# Shaping a minibinder against an Hcy-binding domain protein

The target was an Hcy-binding (homocysteine-binding) domain-containing protein from Eumetazoa, possibly just one domain of it. Its site combined an exposed strand with neighboring helices and loops.

Target sequence: RTVFVNLPSCFLQGILERLDAGEIVIGDGGFVFALEKRGYVKAGPWTPEATVEHPEAVRQLHREFLRAGANVLQTFTFYASEDKLENRGNYVAEKISCHKVNEAACDIAREVANEGDALVAGGVSQTPSYLSCKDKTEVKAAFRKQLEVFMKKNVDFLIAEYFEHVEEAVWAVEVLKESGKPVAATMCIGPEGDMHGVSPGQCAVQLVKAGKNLFYWAL

The starting minibinder had 67 residues. Its second strand paired with the target's strand, while its first strand and first helix rested on the surface nearby.

Starting sequence: GPSYEIVMRFDDDDSDEDIERKARILEDKVDEFGEEQGRWIKRLAEETGEDEEELRRRHRMSLTIYL

Modelled complex:
Amino acid sequence: RTVFVNLPSCFLQGILERLDAGEIVIGDGGFVFALEKRGYVKAGPWTPEATVEHPEAVRQLHREFLRAGANVLQTFTFYASEDKLENRGNYVAEKISCHKVNEAACDIAREVANEGDALVAGGVSQTPSYLSCKDKTEVKAAFRKQLEVFMKKNVDFLIAEYFEHVEEAVWAVEVLKESGKPVAATMCIGPEGDMHGVSPGQCAVQLVKAGKNLFYWAL
Amino acid sequence: GPSYEIVMRFDDDDSDEDIERKARILEDKVDEFGEEQGRWIKRLAEETGEDEEELRRRHRMSLTIYL
């Protein structure tokens, strides 16, 4: 038993401070894929409502990543925007609100992070609204609804996760930066760049300018 | 098969010149890893009979920024 077992999170440094100190920051793994193999979610339609319907499965997976050495636990909020949840049908829209899904995801991630040396990152993802109408105001409003929950739950930093279009990722970063919290952005790219052909370097430049305090990359 | 993730930091005080330098490094690495991954995807498509474009979609690179 160590003298520091009961030290509060006030001794944990934020993501920027850890990176400045040269610390290795280990993220969590393929969360949705793992839940699918265990039968808690269906592949294809990523189902963040599992956080409300099967909280023990989500909690246990966070613990597994923590035990494997993860220093970041991302909230299970991929595809948890209001418009995405509405597209999943009447049961989800009537019974499990965007607020409840994101709130539960934050609570479970924080619960597990407090069991170890991990930060909690609140994540947003690409939206149906971008694909259907590309209305900047509507898309940013969807991100803001999730951000309100992340701020209430005081996540340690924010992630714009797995965007295929840098335009949408920039809009997400602009919203997340309103928080004053550190922001990271993750894109899914190839050598040709994003799905509109914006080169990897130009994707980086656009995201940096949108965030001003961001850091960036992919392998 | 291989997966690629590059993590790069952009600081708030990076000059325009620093941003351009880092962006060029990113481009070079993506090109390097893209060629390697492309060879793997072609081999995998030949071995499995799966559609090459579908394999590319599942094996795209991840681009992550941290400060």

Every structure here was modeled, and every verdict on binding was a prediction drawn from those models, with nothing measured. Each mutant was built from the incumbent, the best design so far, and compared with it.

## The paired strand and its tail

Tyr66Ile changed a second-strand residue that had packed against the target's Ile15, Leu19 and Ala184. Set against the starting design, its predicted binding was better, and it became the incumbent. Isoleucine kept only the Leu19 contact, but the pose shifted, bringing binder Ile65 onto target Ala204 and binder Leu67 onto target Val183. A compact, beta-branched side chain, a shape that favors strands, may have helped its neighbors settle.

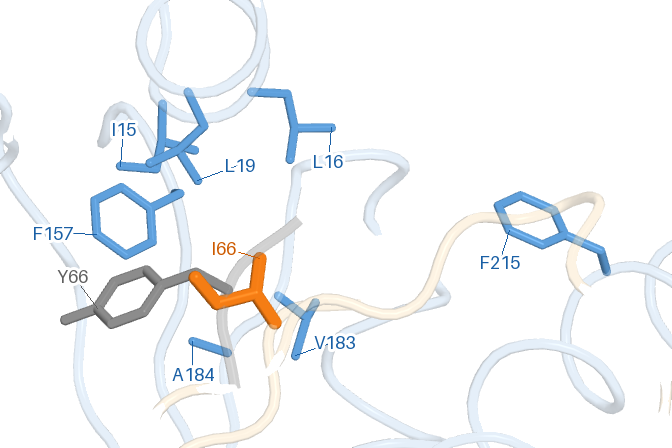
Tyr66Ile, with the old side chain in gray, the new one in orange and target residues including Ile15, Leu19 and Ala184 in blue. These views use one predicted model apiece and draw its polar contacts as dashes; the text goes by what most predictions agree on, which may be fewer bonds.

Leu67Val shortened the binder's terminal residue, which lay among the target's Val173, Val183, Leu207 and Val208. This amounted to a downgrade in predicted binding. Valine kept a backbone hydrogen bond with Val183 and added one to target Lys177, but no longer touched Val173 or Leu207. It was probably too short to fill this hydrophobic pocket.

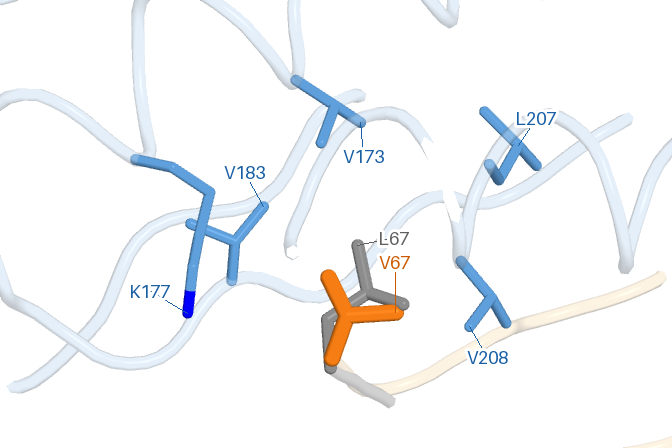
Leu67Val among target Val173, Lys177, Val183, Leu207 and Val208.

Thr64Ser removed a methyl group from a strand residue that hydrogen-bonded to target Thr186. The computed verdict was an impaired binder. Serine made the same bond, so the contacts did not explain the loss, though threonine's stronger preference for strands might.

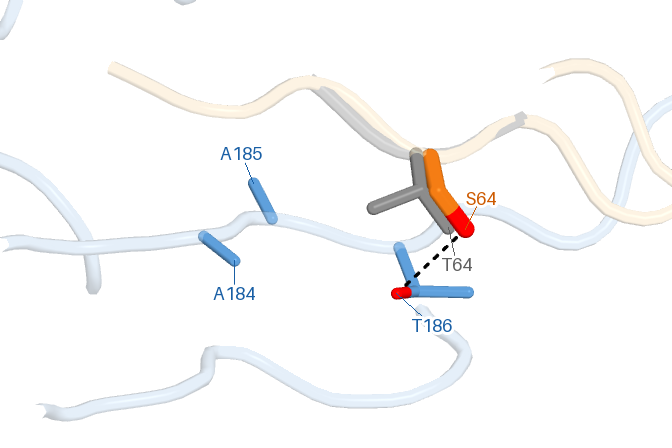
Thr64Ser beside target Ala184, Ala185 and Thr186.

Ile65Glu placed a charge where the binder paired with the backbone of target Ala185 and leaned on Ala204. The mutant was predicted to bind far more loosely. It adopted a different pose, in which the glutamate had no consistent partner on the target. The cost of burying a carboxylate against a nonpolar surface likely disfavored the original arrangement.

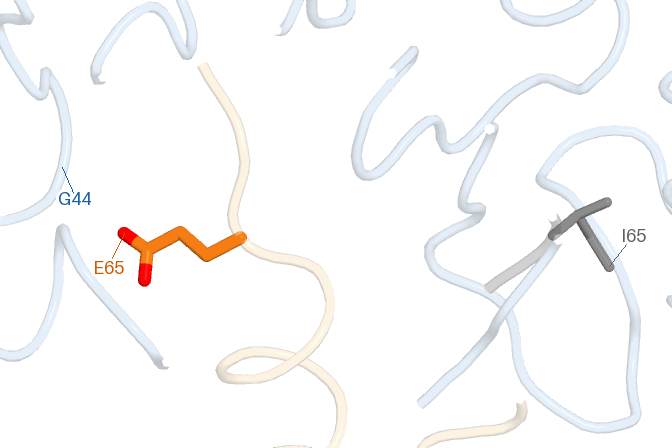
Ile65Glu near target Gly44, with the old binder overlaid on the new pose.

Ile66Leu moved the branch point of the side chain touching target Leu19. Weighed against the incumbent, its modeled binding was judged worse. Leucine met the target's Leu16 and Ala184 instead, and the pose shifted, costing binder Met61 its packing against target Ile189 and binder Leu67 its packing against target Val183. Isoleucine had now beaten both tyrosine and leucine, suggesting that beta-branching mattered here.

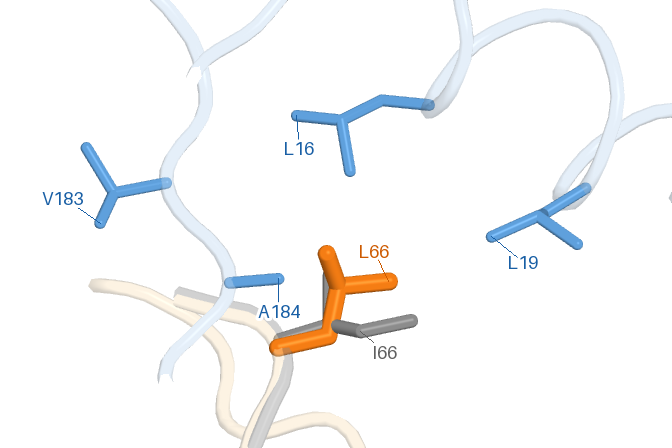
Ile66Leu with target Leu16, Leu19, Val183 and Ala184.

## The first helix and the loop before it

Glu27Leu altered a first-helix residue that rested on target Pro200 and hydrogen-bonded to the backbone of Gly201. It was a large downgrade in expected binding. The mutant could not be placed reliably on the target, so its contacts were unknown. Glutamate had plausibly capped the start of a target helix, where backbone amides lack partners, and a leucine side chain cannot do that.

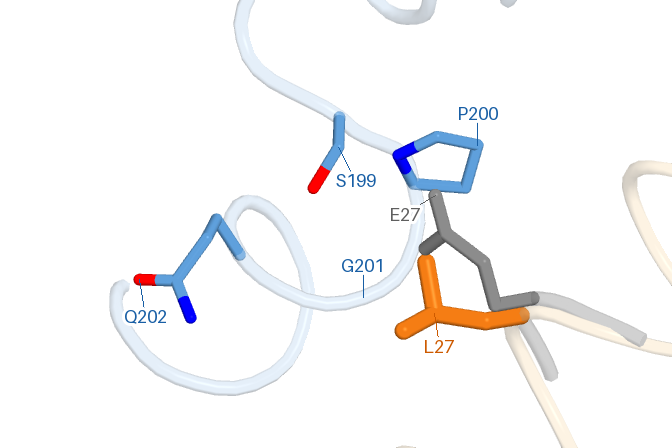
Leu27 from Glu27Leu, overlaid on the earlier design's pose beside target Ser199, Pro200, Gly201 and Gln202.

Asp14Glu lengthened a loop residue whose backbone hydrogen-bonded to target Lys212. The predicted verdict was an equivalent binder, and the incumbent stayed. The bond survived, while contacts elsewhere were both gained and lost. An interaction made through the backbone presumably cared little about one extra methylene.

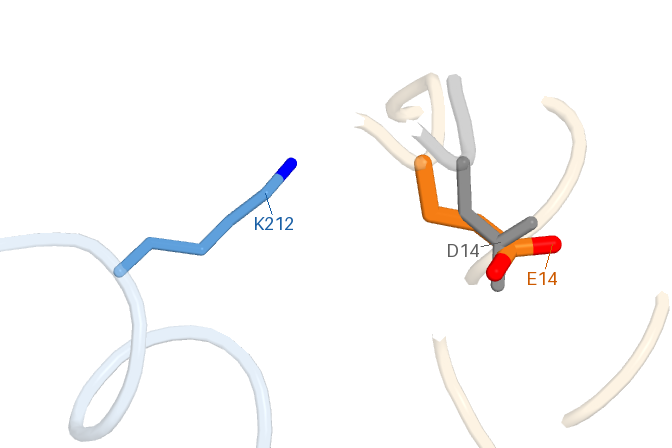
Asp14Glu next to target Lys212.

Glu27Met put a flexible, nonpolar side chain in place of the glutamate facing target Pro200 and Gly201. This mutant was expected to hold the target more loosely. Methionine touched both residues but made no hydrogen bond, and in the shifted pose binder Val30 lost target Ile189. Flexibility may have made it less damaging than leucine, but both results pointed to a need for a hydrogen-bond acceptor.

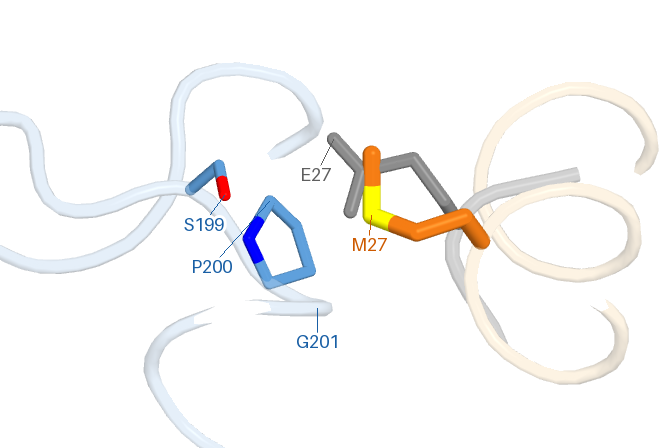
Glu27Met beside target Ser199, Pro200 and Gly201.

## Side chains along and around the strands

Ser62Arg enlarged a second-strand residue that only grazed the target's Thr186 and Met187. Compared with the incumbent, its predicted binding was better, and the mutation was carried forward alongside Tyr66Ile. Arginine lay against Thr186 and formed a salt bridge with target Glu161, although binder Met61 lost its packing against target Ile189. The long, positive side chain probably engaged surface that serine could not reach.

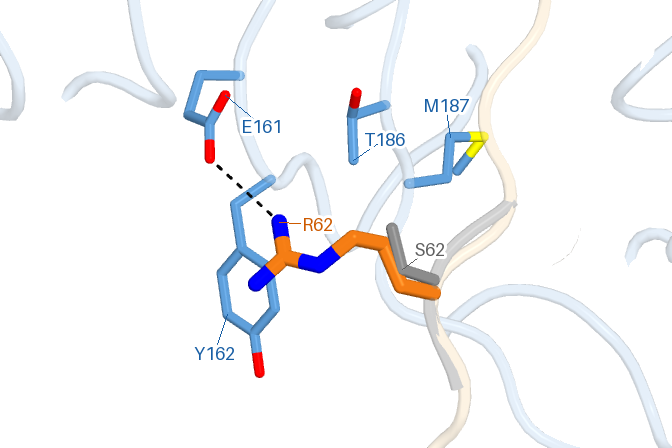
Ser62Arg with target Glu161, Tyr162, Thr186 and Met187.

Phe10Tyr added a hydroxyl to the first-strand ring that sat on the target's Ala204 and Val208. In the model, this counted as a downgrade to binding. Both contacts remained, and binder Arg60 even gained one with target Gly190, so the contacts offered no clear cause. The hydroxyl may have been poorly suited to such nonpolar surroundings.

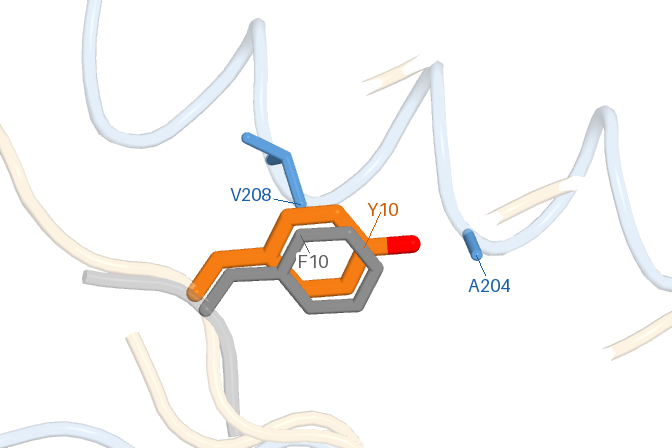
Phe10Tyr against target Ala204 and Val208.

Arg60Trp introduced a bulky ring in the loop before the second strand, where arginine had lain along the target's Cys188 and Ile189. The prediction came back as an impaired binder. Tryptophan gave up those contacts and merely brushed target Tyr162. A rigid indole apparently could not follow the path of the slender arginine.

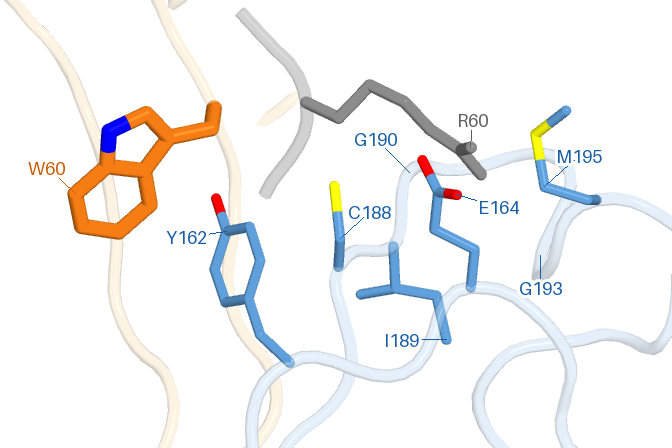
Arg60Trp amid target residues including Tyr162, Cys188, Ile189 and Gly193.

Leu26Ile reshaped a first-helix residue that made only glancing contact with target Ala204. The mutant was predicted to bind more tightly and became the incumbent. Isoleucine packed against target Pro200, while binder Ile19 lost contact with target Val205. Branching closer to the backbone seems to have put nonpolar bulk within reach of the proline ring.

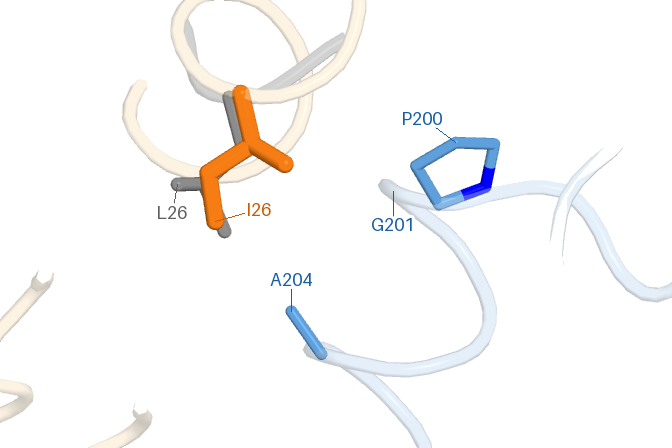
Leu26Ile near target Pro200, Gly201 and Ala204.

## The strand's inner face and the interface rim

Ile65Val trimmed the strand residue that paired with target Ala185 and by now touched both Ala204 and Leu207. Against the incumbent, its computed binding was judged equivalent, and isoleucine stayed. Valine preserved all these contacts, probably because it, unlike glutamate, was still nonpolar and beta-branched. The salt bridge from binder Arg62 to target Glu161 disappeared without evident cost.

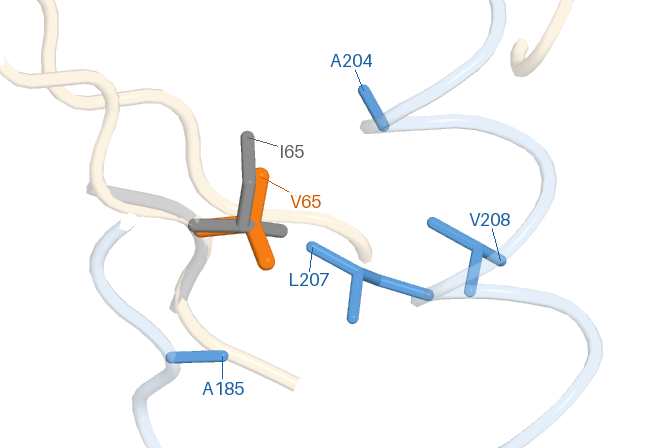
Ile65Val with target Ala185, Ala204, Leu207 and Val208.

Arg57His changed a second-helix residue that scarcely reached target Met195. It proved neutral for predicted binding and was not kept. Histidine packed against Met195, while binder Arg60 traded a hydrogen bond to the backbone of target Gly193 for packing and a salt bridge with target Glu164. The gains and the loss may have canceled.

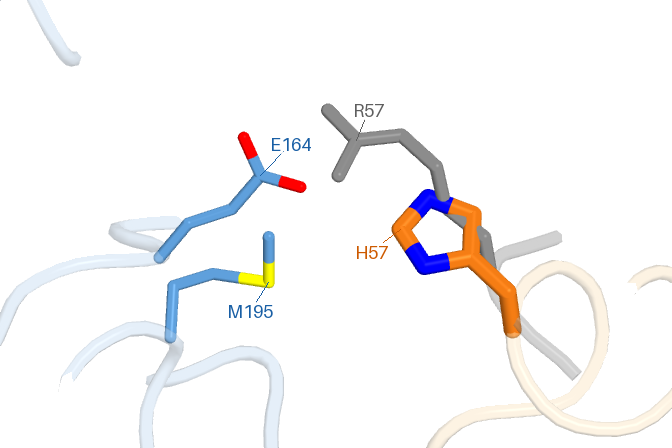
Arg57His near target Glu164 and Met195.

Glu20Gln removed the charge from a first-helix residue that skimmed target Val205. The modeled verdict was an equivalent binder, leaving the incumbent in place. Glutamine touched Val205 just as lightly, as might be expected at the rim. Binder Arg62 again lost its salt bridge without penalty, suggesting that its benefit did not rest on that bridge alone.

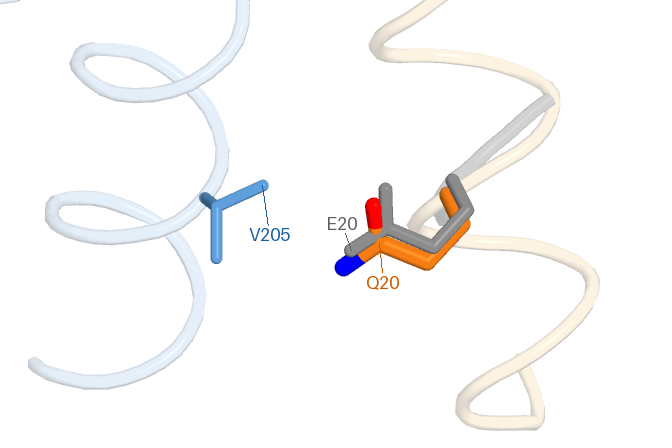
Glu20Gln beside target Val205.

Leu67Glu put an acidic side chain at the terminal position, where leucine contacted the target's Val173, Val183, Leu207 and Val208. The mutant was predicted to hold the target far more weakly. At this position only the backbone bond with Val183 remained, and binder Ile65 also lost its contact with target Leu207. Together with the valine result, this suggested that the pocket required both nonpolar character and reach.

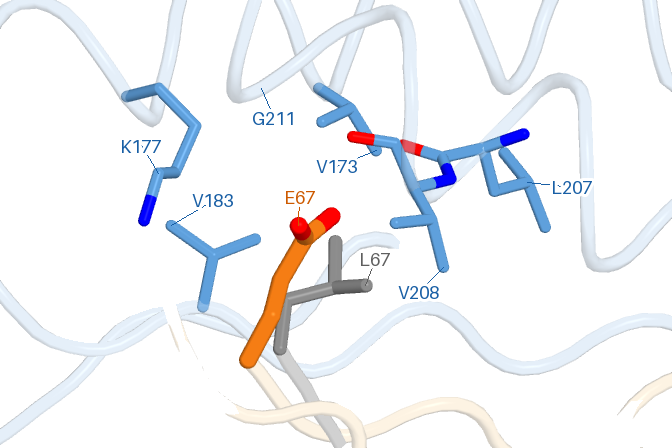
Leu67Glu among target residues including Val173, Val183, Leu207 and Val208.

## The whole interface

The best design overall carried Leu26Ile/Ser62Arg/Tyr66Ile. Its predicted binding was far better than that of the start, and its interface was modeled with confidence.

Final sequence: GPSYEIVMRFDDDDSDEDIERKARIIEDKVDEFGEEQGRWIKRLAEETGEDEEELRRRHRMRLTIIL

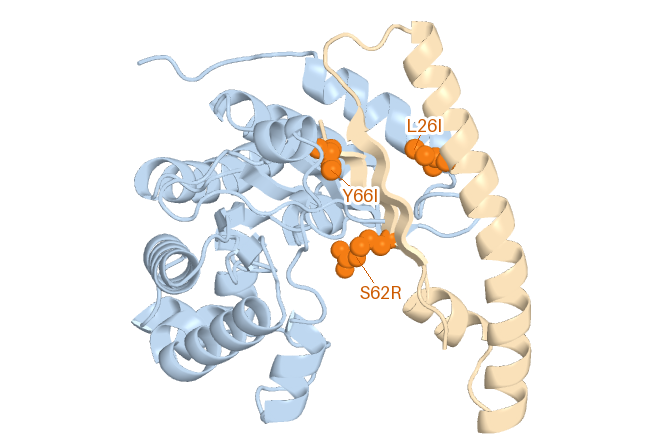
The final complex, with the target in pale blue, the binder in pale orange and the side chains changed by Leu26Ile/Ser62Arg/Tyr66Ile as orange spheres.

The predictions favored a binder strand whose residues 61, 63, 65 and 67 paired with the backbones of the target's Ile189, Met187, Ala185 and Val183. Along it, they preferred beta-branched side chains: threonine at 64, isoleucine or valine at 65, and isoleucine at 66. Leucine at 67 filled the hydrophobic pocket, and long, flexible arginines suited 60 and 62.

Elsewhere on the binder, they favored phenylalanine at 10 against target Ala204 and Val208, isoleucine at 26 against target Pro200, and glutamate at 27 to hydrogen-bond with target Ser199 and the Gly201 backbone. Binder positions 14, 20 and 57 each tolerated the one substitution tried.

The predictions argued most strongly against a negative charge at 65 or 67 and against leucine at 27. They also disfavored methionine at 27, an added hydroxyl at 10, a bulky ring at 60, and smaller side chains at 64 or 67.